# Mutating a nanobody against a Salibacterium DUF2513 protein

The starting design is a 124-residue nanobody (VHH) that sits against helices and a neighboring loop of its target, a DUF2513 domain-containing protein from Salibacterium. All structures and binding effects here are a prediction model's plausible estimates, and none has been measured.

Target sequence: MNRELTRELLLLVDAVADGLLSFDLTEVTQIYLPDEDSATIDVHIDRIAESGLLQMKHDRVVGLSSAGREFLS

Starting design: QVQLVESGGGLVQPGGSLRLSCAASGFTSSILIMAWFRQAPGKEREGVSWLLSGIGSTTYVDSVKDRFTISRHNANNTVYLQMNMLKPEDTAIYYCAALAPTREGGRRVIRWYWGQGTQVTVSS

Numbering runs sequentially along each chain, without an antibody scheme. In the binder's CDR1, L32 rests on target I31 and Y32, and I33 on target V16, L20 and V28. Binder F37, W50 and W112 gather around target L20, while L52, I55 and S57 of CDR2 meet target E27. In CDR3, I110 covers target L11, L12, A15 and Y32, R108 pairs with target E8, and R107 lies near target R7.

## I110→P

Predicted affinity is higher with proline at this CDR3 position. The ring keeps isoleucine's contacts with target L11, A15 and Y32 but gives up L12. Elsewhere, binder V61 reaches target L21 and binder R107 pairs with target E4, while binder L99 and P101 lose packing. Proline restricts the backbone, so it may hold the loop in a useful shape. The mutation is carried forward.

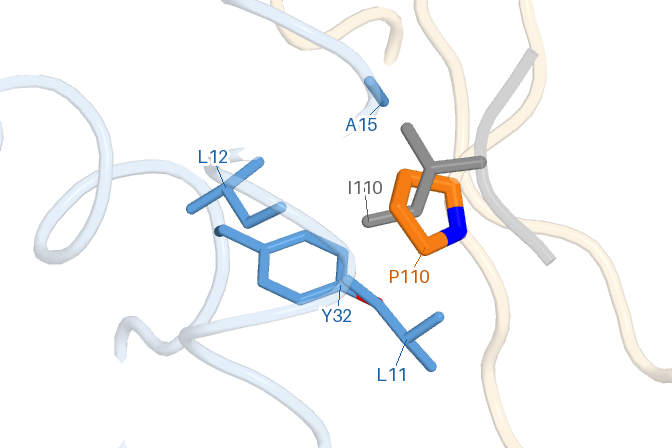
Binder I110→P, with the old side chain in gray, the new one in orange, and target L11, L12, A15 and Y32 in blue. Throughout, dashed lines are the polar contacts of just the one model drawn; a bond that most other predictions lack is treated as absent in the text.

## L52→K

This variant ranks lower than the best design so far. In CDR2, leucine lies against target E27, V28 and I31, whereas lysine touches only E27 and forms no salt bridge with it. A long, charged side chain probably fits poorly at the edge of this nonpolar patch, even with an acid nearby. Leucine stays.

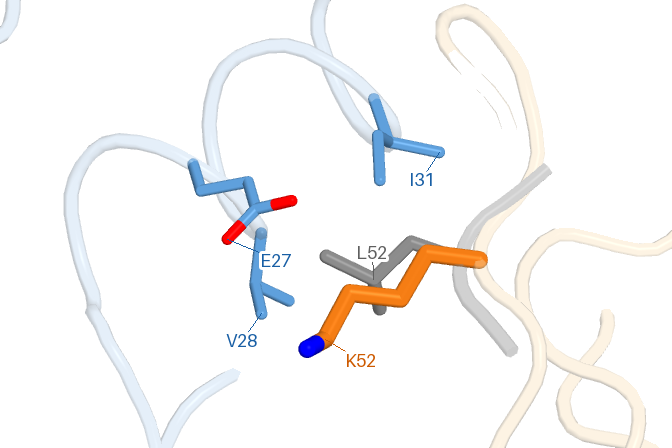
Binder L52→K beside target E27, V28 and I31.

## L52→D + L99→K + R107→K + V109→L

The predicted effect is strongly negative, and the model cannot place the nanobody reliably. Beforehand, binder L52 meets target E27, V28 and I31, and binder L99 grazes target L12, A15 and V16. Bringing charges to these largely nonpolar surfaces could be costly, but the four mutations cannot be judged separately. None is kept.

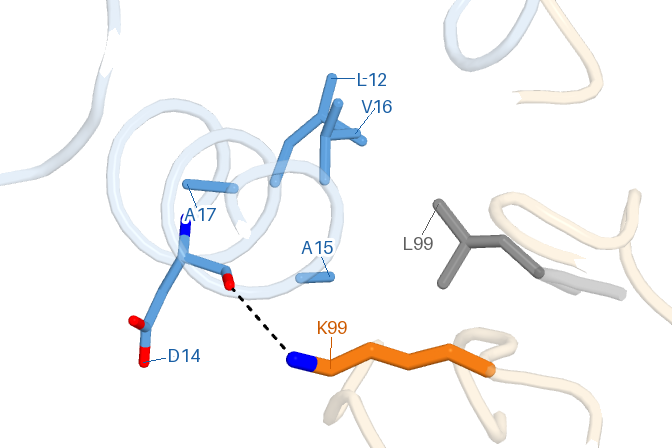
Binder L99→K with target L12, D14, A15, V16 and A17.

## R108→P

With proline here, the nanobody is predicted to bind worse. Arginine makes a salt bridge to target E8, leans on target Y32 and hydrogen-bonds through its backbone to target R7. Proline offers only a backbone hydrogen bond to Y32, and neighboring binder R107 also loses contacts. The missing charge pair with E8 is a plausible cause, and arginine is retained.

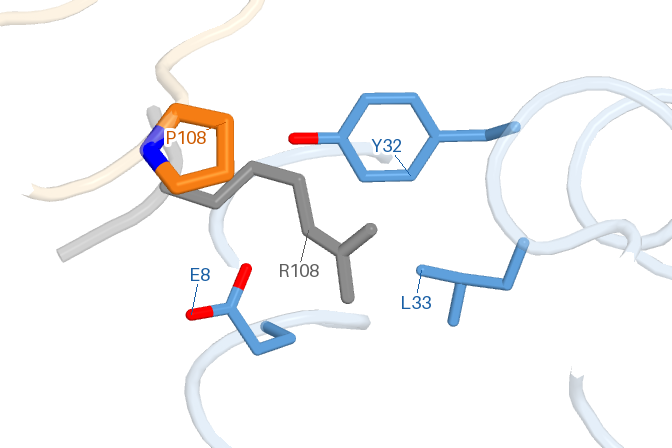
Binder R108→P near target E8, Y32 and L33.

## R108→A

Alanine at the same position also ranks lower than the best design so far and is set aside. Its methyl group only brushes target Y32, and the bonds to target E8 and R7 disappear. Because alanine lacks proline's backbone restriction, the two results together suggest that the arginine side chain itself matters.

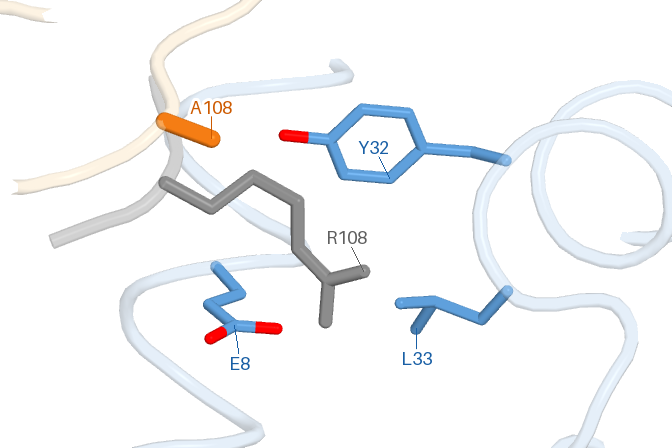
Binder R108→A near target E8, Y32 and L33.

## L52→S + S57→F + P101→R + R107→P

This combination is computed to be highly unfavorable, leaving no dependable binding arrangement. It shortens the leucine lying on target V28 and I31, removes the serine hydroxyl that bonds to target E27, and changes where CDR3 has proline and positive charge. Any of these could contribute, and all four mutations are dropped.

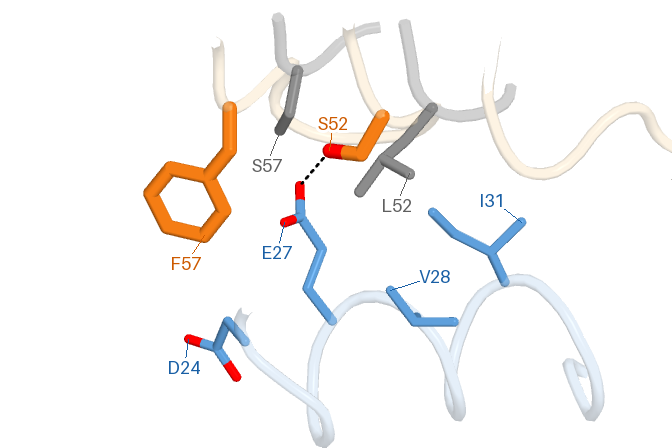
Binder L52→S and S57→F with target D24, E27, V28 and I31.

## R108→E

Reversing the charge gives a lower predicted affinity. Glutamate makes a backbone hydrogen bond to target Y32 but cannot replace arginine's salt bridge to target E8. Proline, alanine and glutamate differ widely in chemistry, yet all lose that bridge, which supports the inference that this site prefers a long, positive side chain. R108 remains.

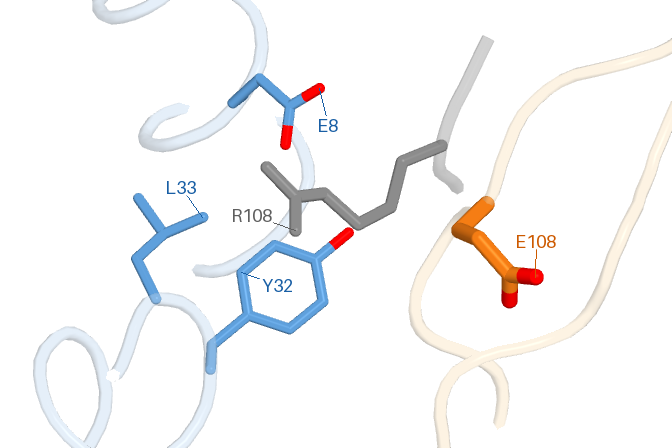
Binder R108→E near target E8, Y32 and L33.

## L32→I

This CDR1 variant is predicted to bind far better and becomes the best design so far. Isoleucine rests on target I31 and Y32, just as leucine does, so its own contacts do not explain the gain. Elsewhere, binder W50 adds a hydrogen bond to the backbone of target S22, and binder P101 settles against target Y32. Branching closer to the backbone may seat CDR1 in a way that improves the wider fit.

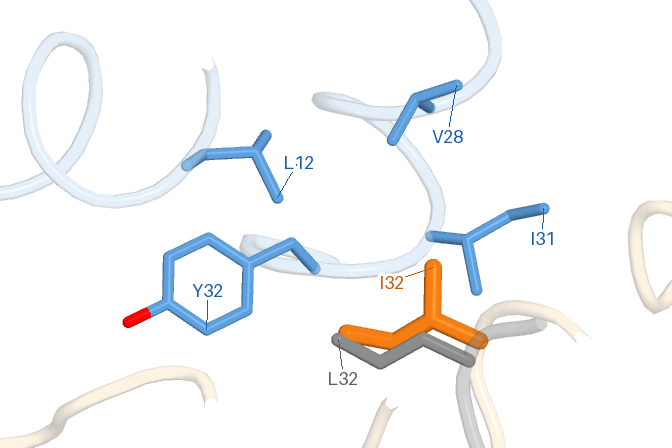
Binder L32→I among target L12, V28, I31 and Y32.

## I31→V + S57→E + T59→Y + W112→V

The variant ranks far lower and is discarded. Binder W112 hydrogen-bonds to the backbone of target A15 and covers both A15 and L20, while valine keeps only the A15 packing. Binder E57 brings a negative charge close to target E27, and binder positions 31 and 59 make little contact before or after. The lost indole and the charge repulsion are the likeliest causes, though neither is isolated.

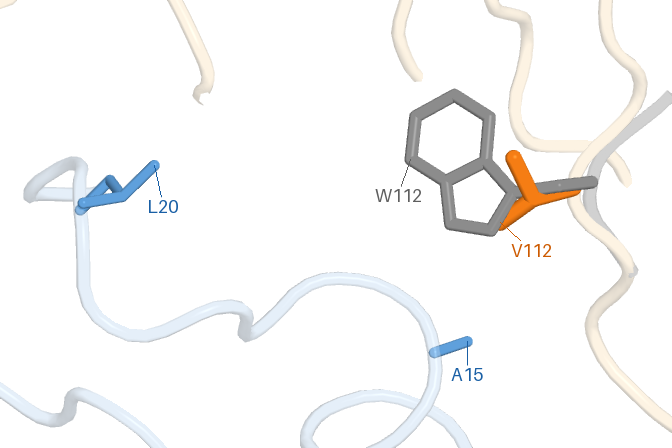
Binder W112→V beside target A15 and L20.

## I32→Y + S53→L + R107→G + R108→P

Predicted affinity is much lower, and the nanobody shifts on the target. The binder's new tyrosine still meets target I31 and Y32, but L53, G107 and P108 find no lasting partners, so the salt bridges to target E4 and E8 are gone. R108→P is already unfavorable alone, and a bulky ring in CDR1 may add to the disturbance. The set is rejected.

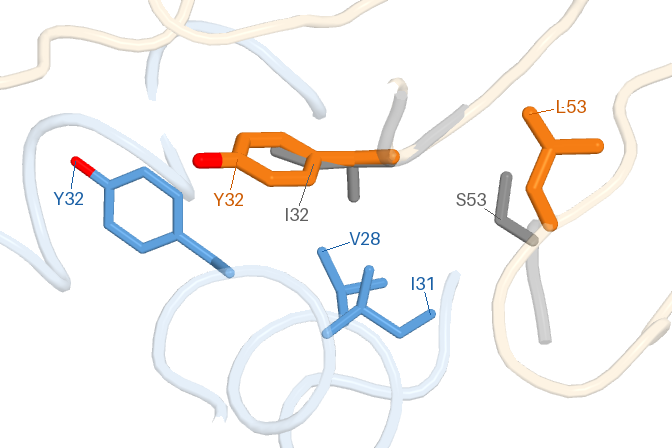
Binder I32→Y and S53→L with target V28, I31 and Y32.

## L52→T + I55→P + R103→Y + V109→W

The predicted effect is positive, and all four mutations are carried forward. Threonine gives up leucine's packing on target V28 and I31 but hydrogen-bonds to target E27. Tryptophan reaches target L11, where valine only skims target R7 and Y32. Binder position 55 loses its contact with E27, and position 103 has no stable partner either way.

In addition, binder I33 meets target V28, and binder R108 gains packing on target E8 and a hydrogen bond to the backbone of target Y32. A small hydroxyl by the acid and a broad ring on the leucine both make chemical sense, but no single mutation can take the credit.

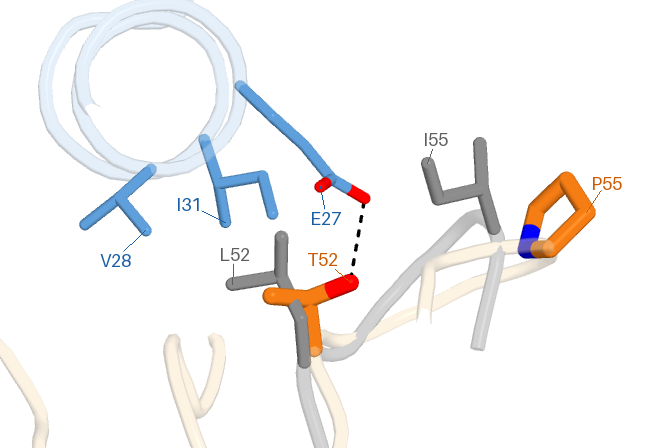
Binder L52→T and I55→P beside target E27, V28 and I31.

## L99→D

This single CDR3 mutation is computed to be very unfavorable, with no trustworthy placement of the binder. Leucine makes only glancing contact with target L12, A15 and V16, but all three are nonpolar. Aspartate there would probably have to shed water without gaining a polar partner, and it might also distort CDR3. Light contact evidently does not make a position free to change, and leucine stays.

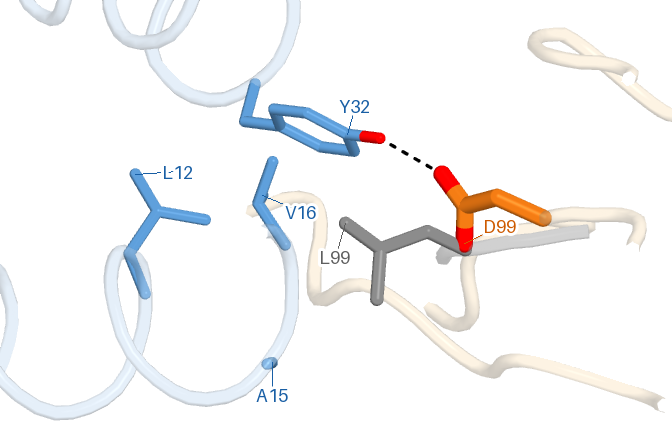
Binder L99→D with target L12, A15, V16 and Y32.

## R107→P

The variant ranks about level with the best design so far and is not adopted. Arginine pairs with target E4 but also lies against the positive target R7. Proline loses both the attraction and the repulsion, keeps the packing on R7 and adds a backbone hydrogen bond to it. Binder R108 and W109 lose some contact too, so gains and losses may cancel.

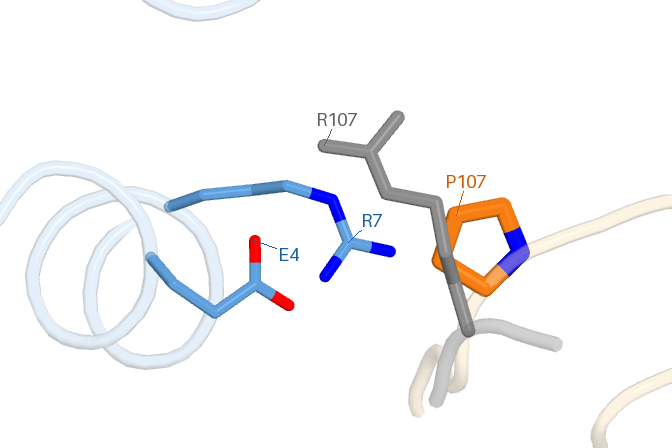
Binder R107→P near target E4 and R7.

## T59→G

Predicted affinity is essentially unchanged. This CDR2 threonine only just reaches target S22, and glycine makes no persistent contact. The side chain appears to contribute little to the interface, but removing it brings no advantage, so T59 is retained.

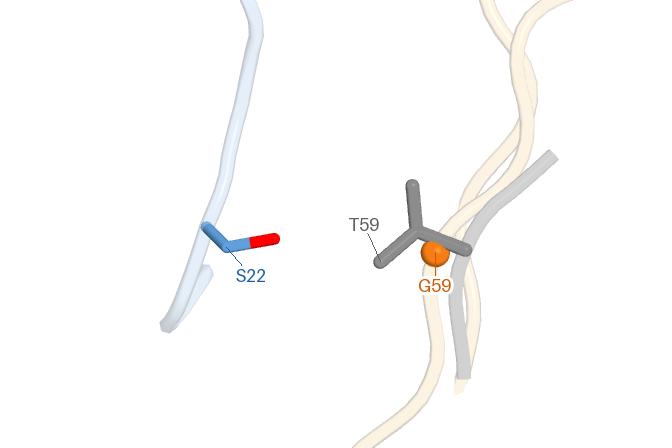
Binder T59→G next to target S22.

## S53→Y

The predicted effect is neutral. Serine and tyrosine both graze target I31, despite their difference in size. The ring presumably has room at the rim of the interface without finding a surface to cover. The design keeps serine.

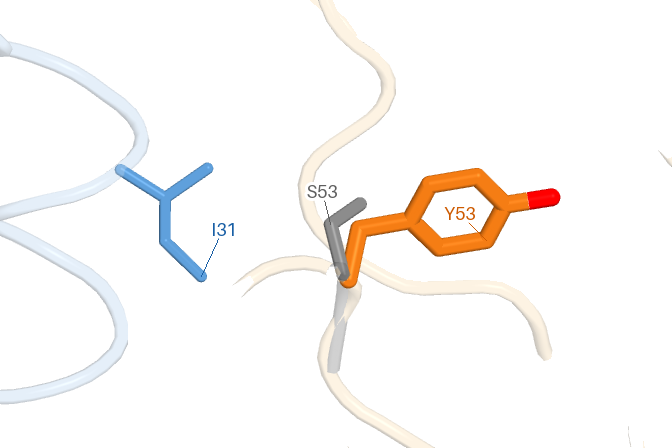
Binder S53→Y next to target I31.

## R107→K

With lysine, the nanobody is predicted to bind about equally well. Lysine remains against target R7, with the same closeness of like charges, but loses the salt bridge to target E4. Together with the proline variant, this suggests that the E4 bridge is dispensable. Arginine stays, since nothing is gained.

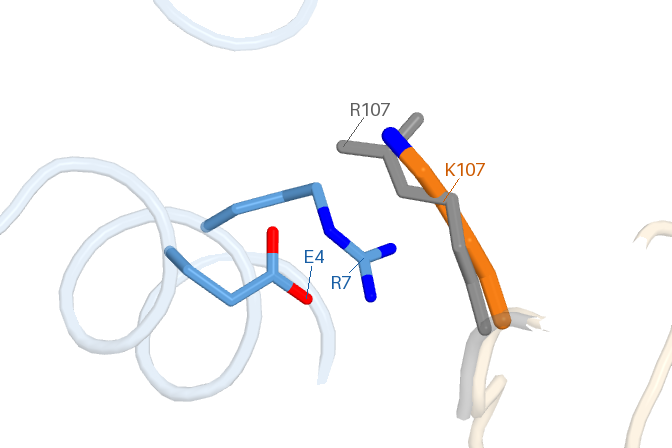
Binder R107→K near target E4 and R7.

## I32→V + T52→R + R107→D + P110→F

This set ranks much lower, and no convincing complex emerges. In the best design so far, P110 nestles among target L11, L12, A15 and Y32, where phenylalanine may be too large. The other mutations trim the side chain on target I31 and Y32, remove the hydroxyl bonded to target E27 and place an acid near target E4. Their shares of the loss are unknown, and none is retained.

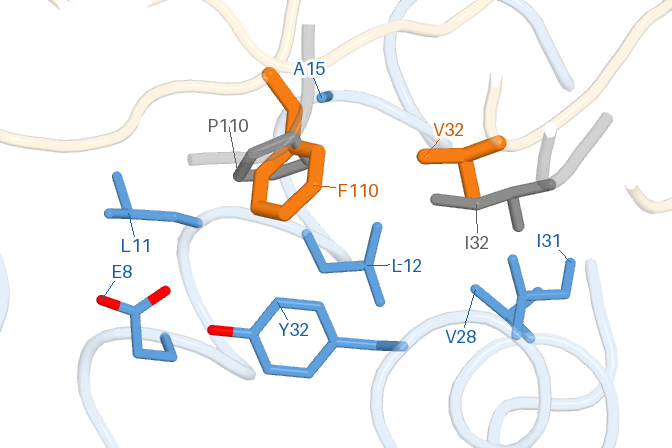
Binder P110→F and I32→V with target E8, L11, L12, A15, V28, I31 and Y32.

## S53→T

Predicted affinity stays about the same. Like serine, threonine lies at the fringe of target I31, and a new contact between binder I32 and target V28 brings no evident benefit. This agrees with the tolerance seen for tyrosine, and S53 remains.

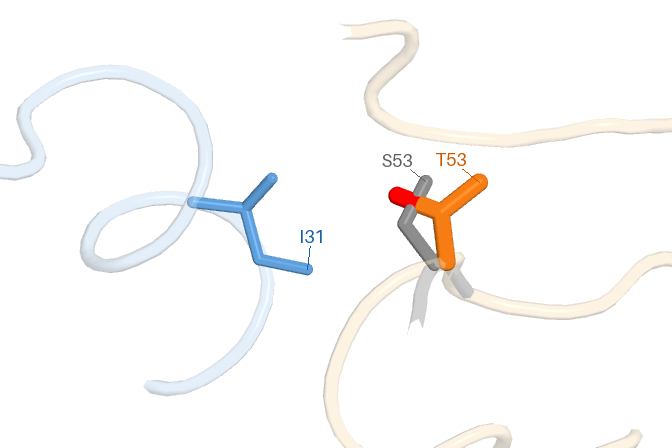
Binder S53→T next to target I31.

## G56→L + L99→Y + P101→H + P110→A

The variant is predicted to bind far worse, and its position on the target is uncertain. It replaces two prolines that touch target Y32, puts a larger ring near target L12, A15 and V16, and adds a side chain to a glycine near target E27. Crowding or altered loop shapes could be responsible, but there are no reliable new contacts to tell. The mutations are not kept.

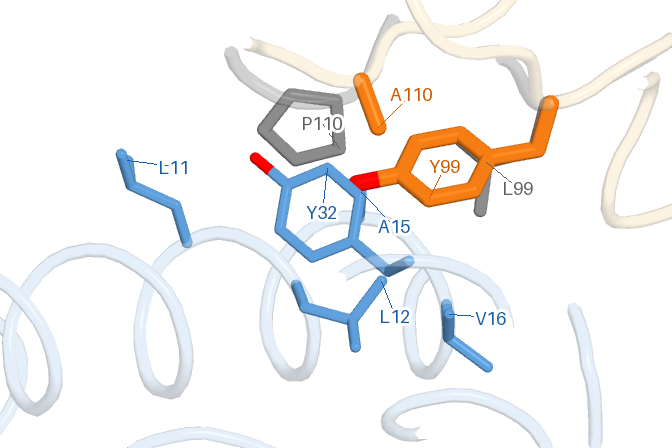
Binder L99→Y and P110→A, laid onto the earlier design's pose, with target L11, L12, A15, V16 and Y32.

## The final design: L32→I + L52→T + I55→P + R103→Y + V109→W + I110→P

The best design overall carries these six mutations. It ranks far higher than the start, and its interface is predicted with confidence.

Final sequence: QVQLVESGGGLVQPGGSLRLSCAASGFTSSIIIMAWFRQAPGKEREGVSWLTSGPGSTTYVDSVKDRFTISRHNANNTVYLQMNMLKPEDTAIYYCAALAPTYEGGRRWPRWYWGQGTQVTVSS

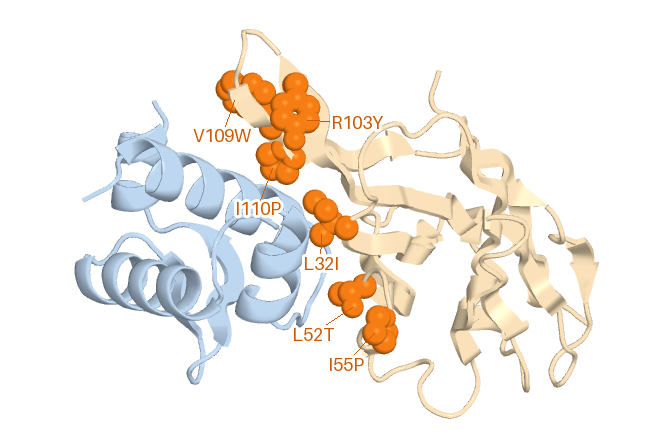
The whole final complex, with the target in pale blue, the binder in pale orange and the side chains that differ from the start as orange spheres.

## What this target wants from a binder

The predictions favor closely fitted nonpolar side chains over the target's helices. The clearest evidence is for isoleucine at binder position 32, on target I31 and Y32, and proline at 110, on target L11, L12, A15 and Y32. Binder I33, P101 and W109 extend this surface, while the aromatic F37, W50 and W112 surround target L20, although none of these is tested alone.

Among polar contacts, the predictions favor arginine at binder position 108, paired with target E8. The small hydroxyl side chains of binder T52 and S57 appear to suit target E27, with less direct evidence. Binder positions 53, 59 and 107 tolerate the single mutations tried.

The predictions argue against aspartate at binder position 99, which probably needs to stay nonpolar, against lysine at 52, and against replacing R108. An acid at binder position 57, a small side chain at 112 and a bulky ring at 32 or 110 also look risky, but each appears only alongside other mutations.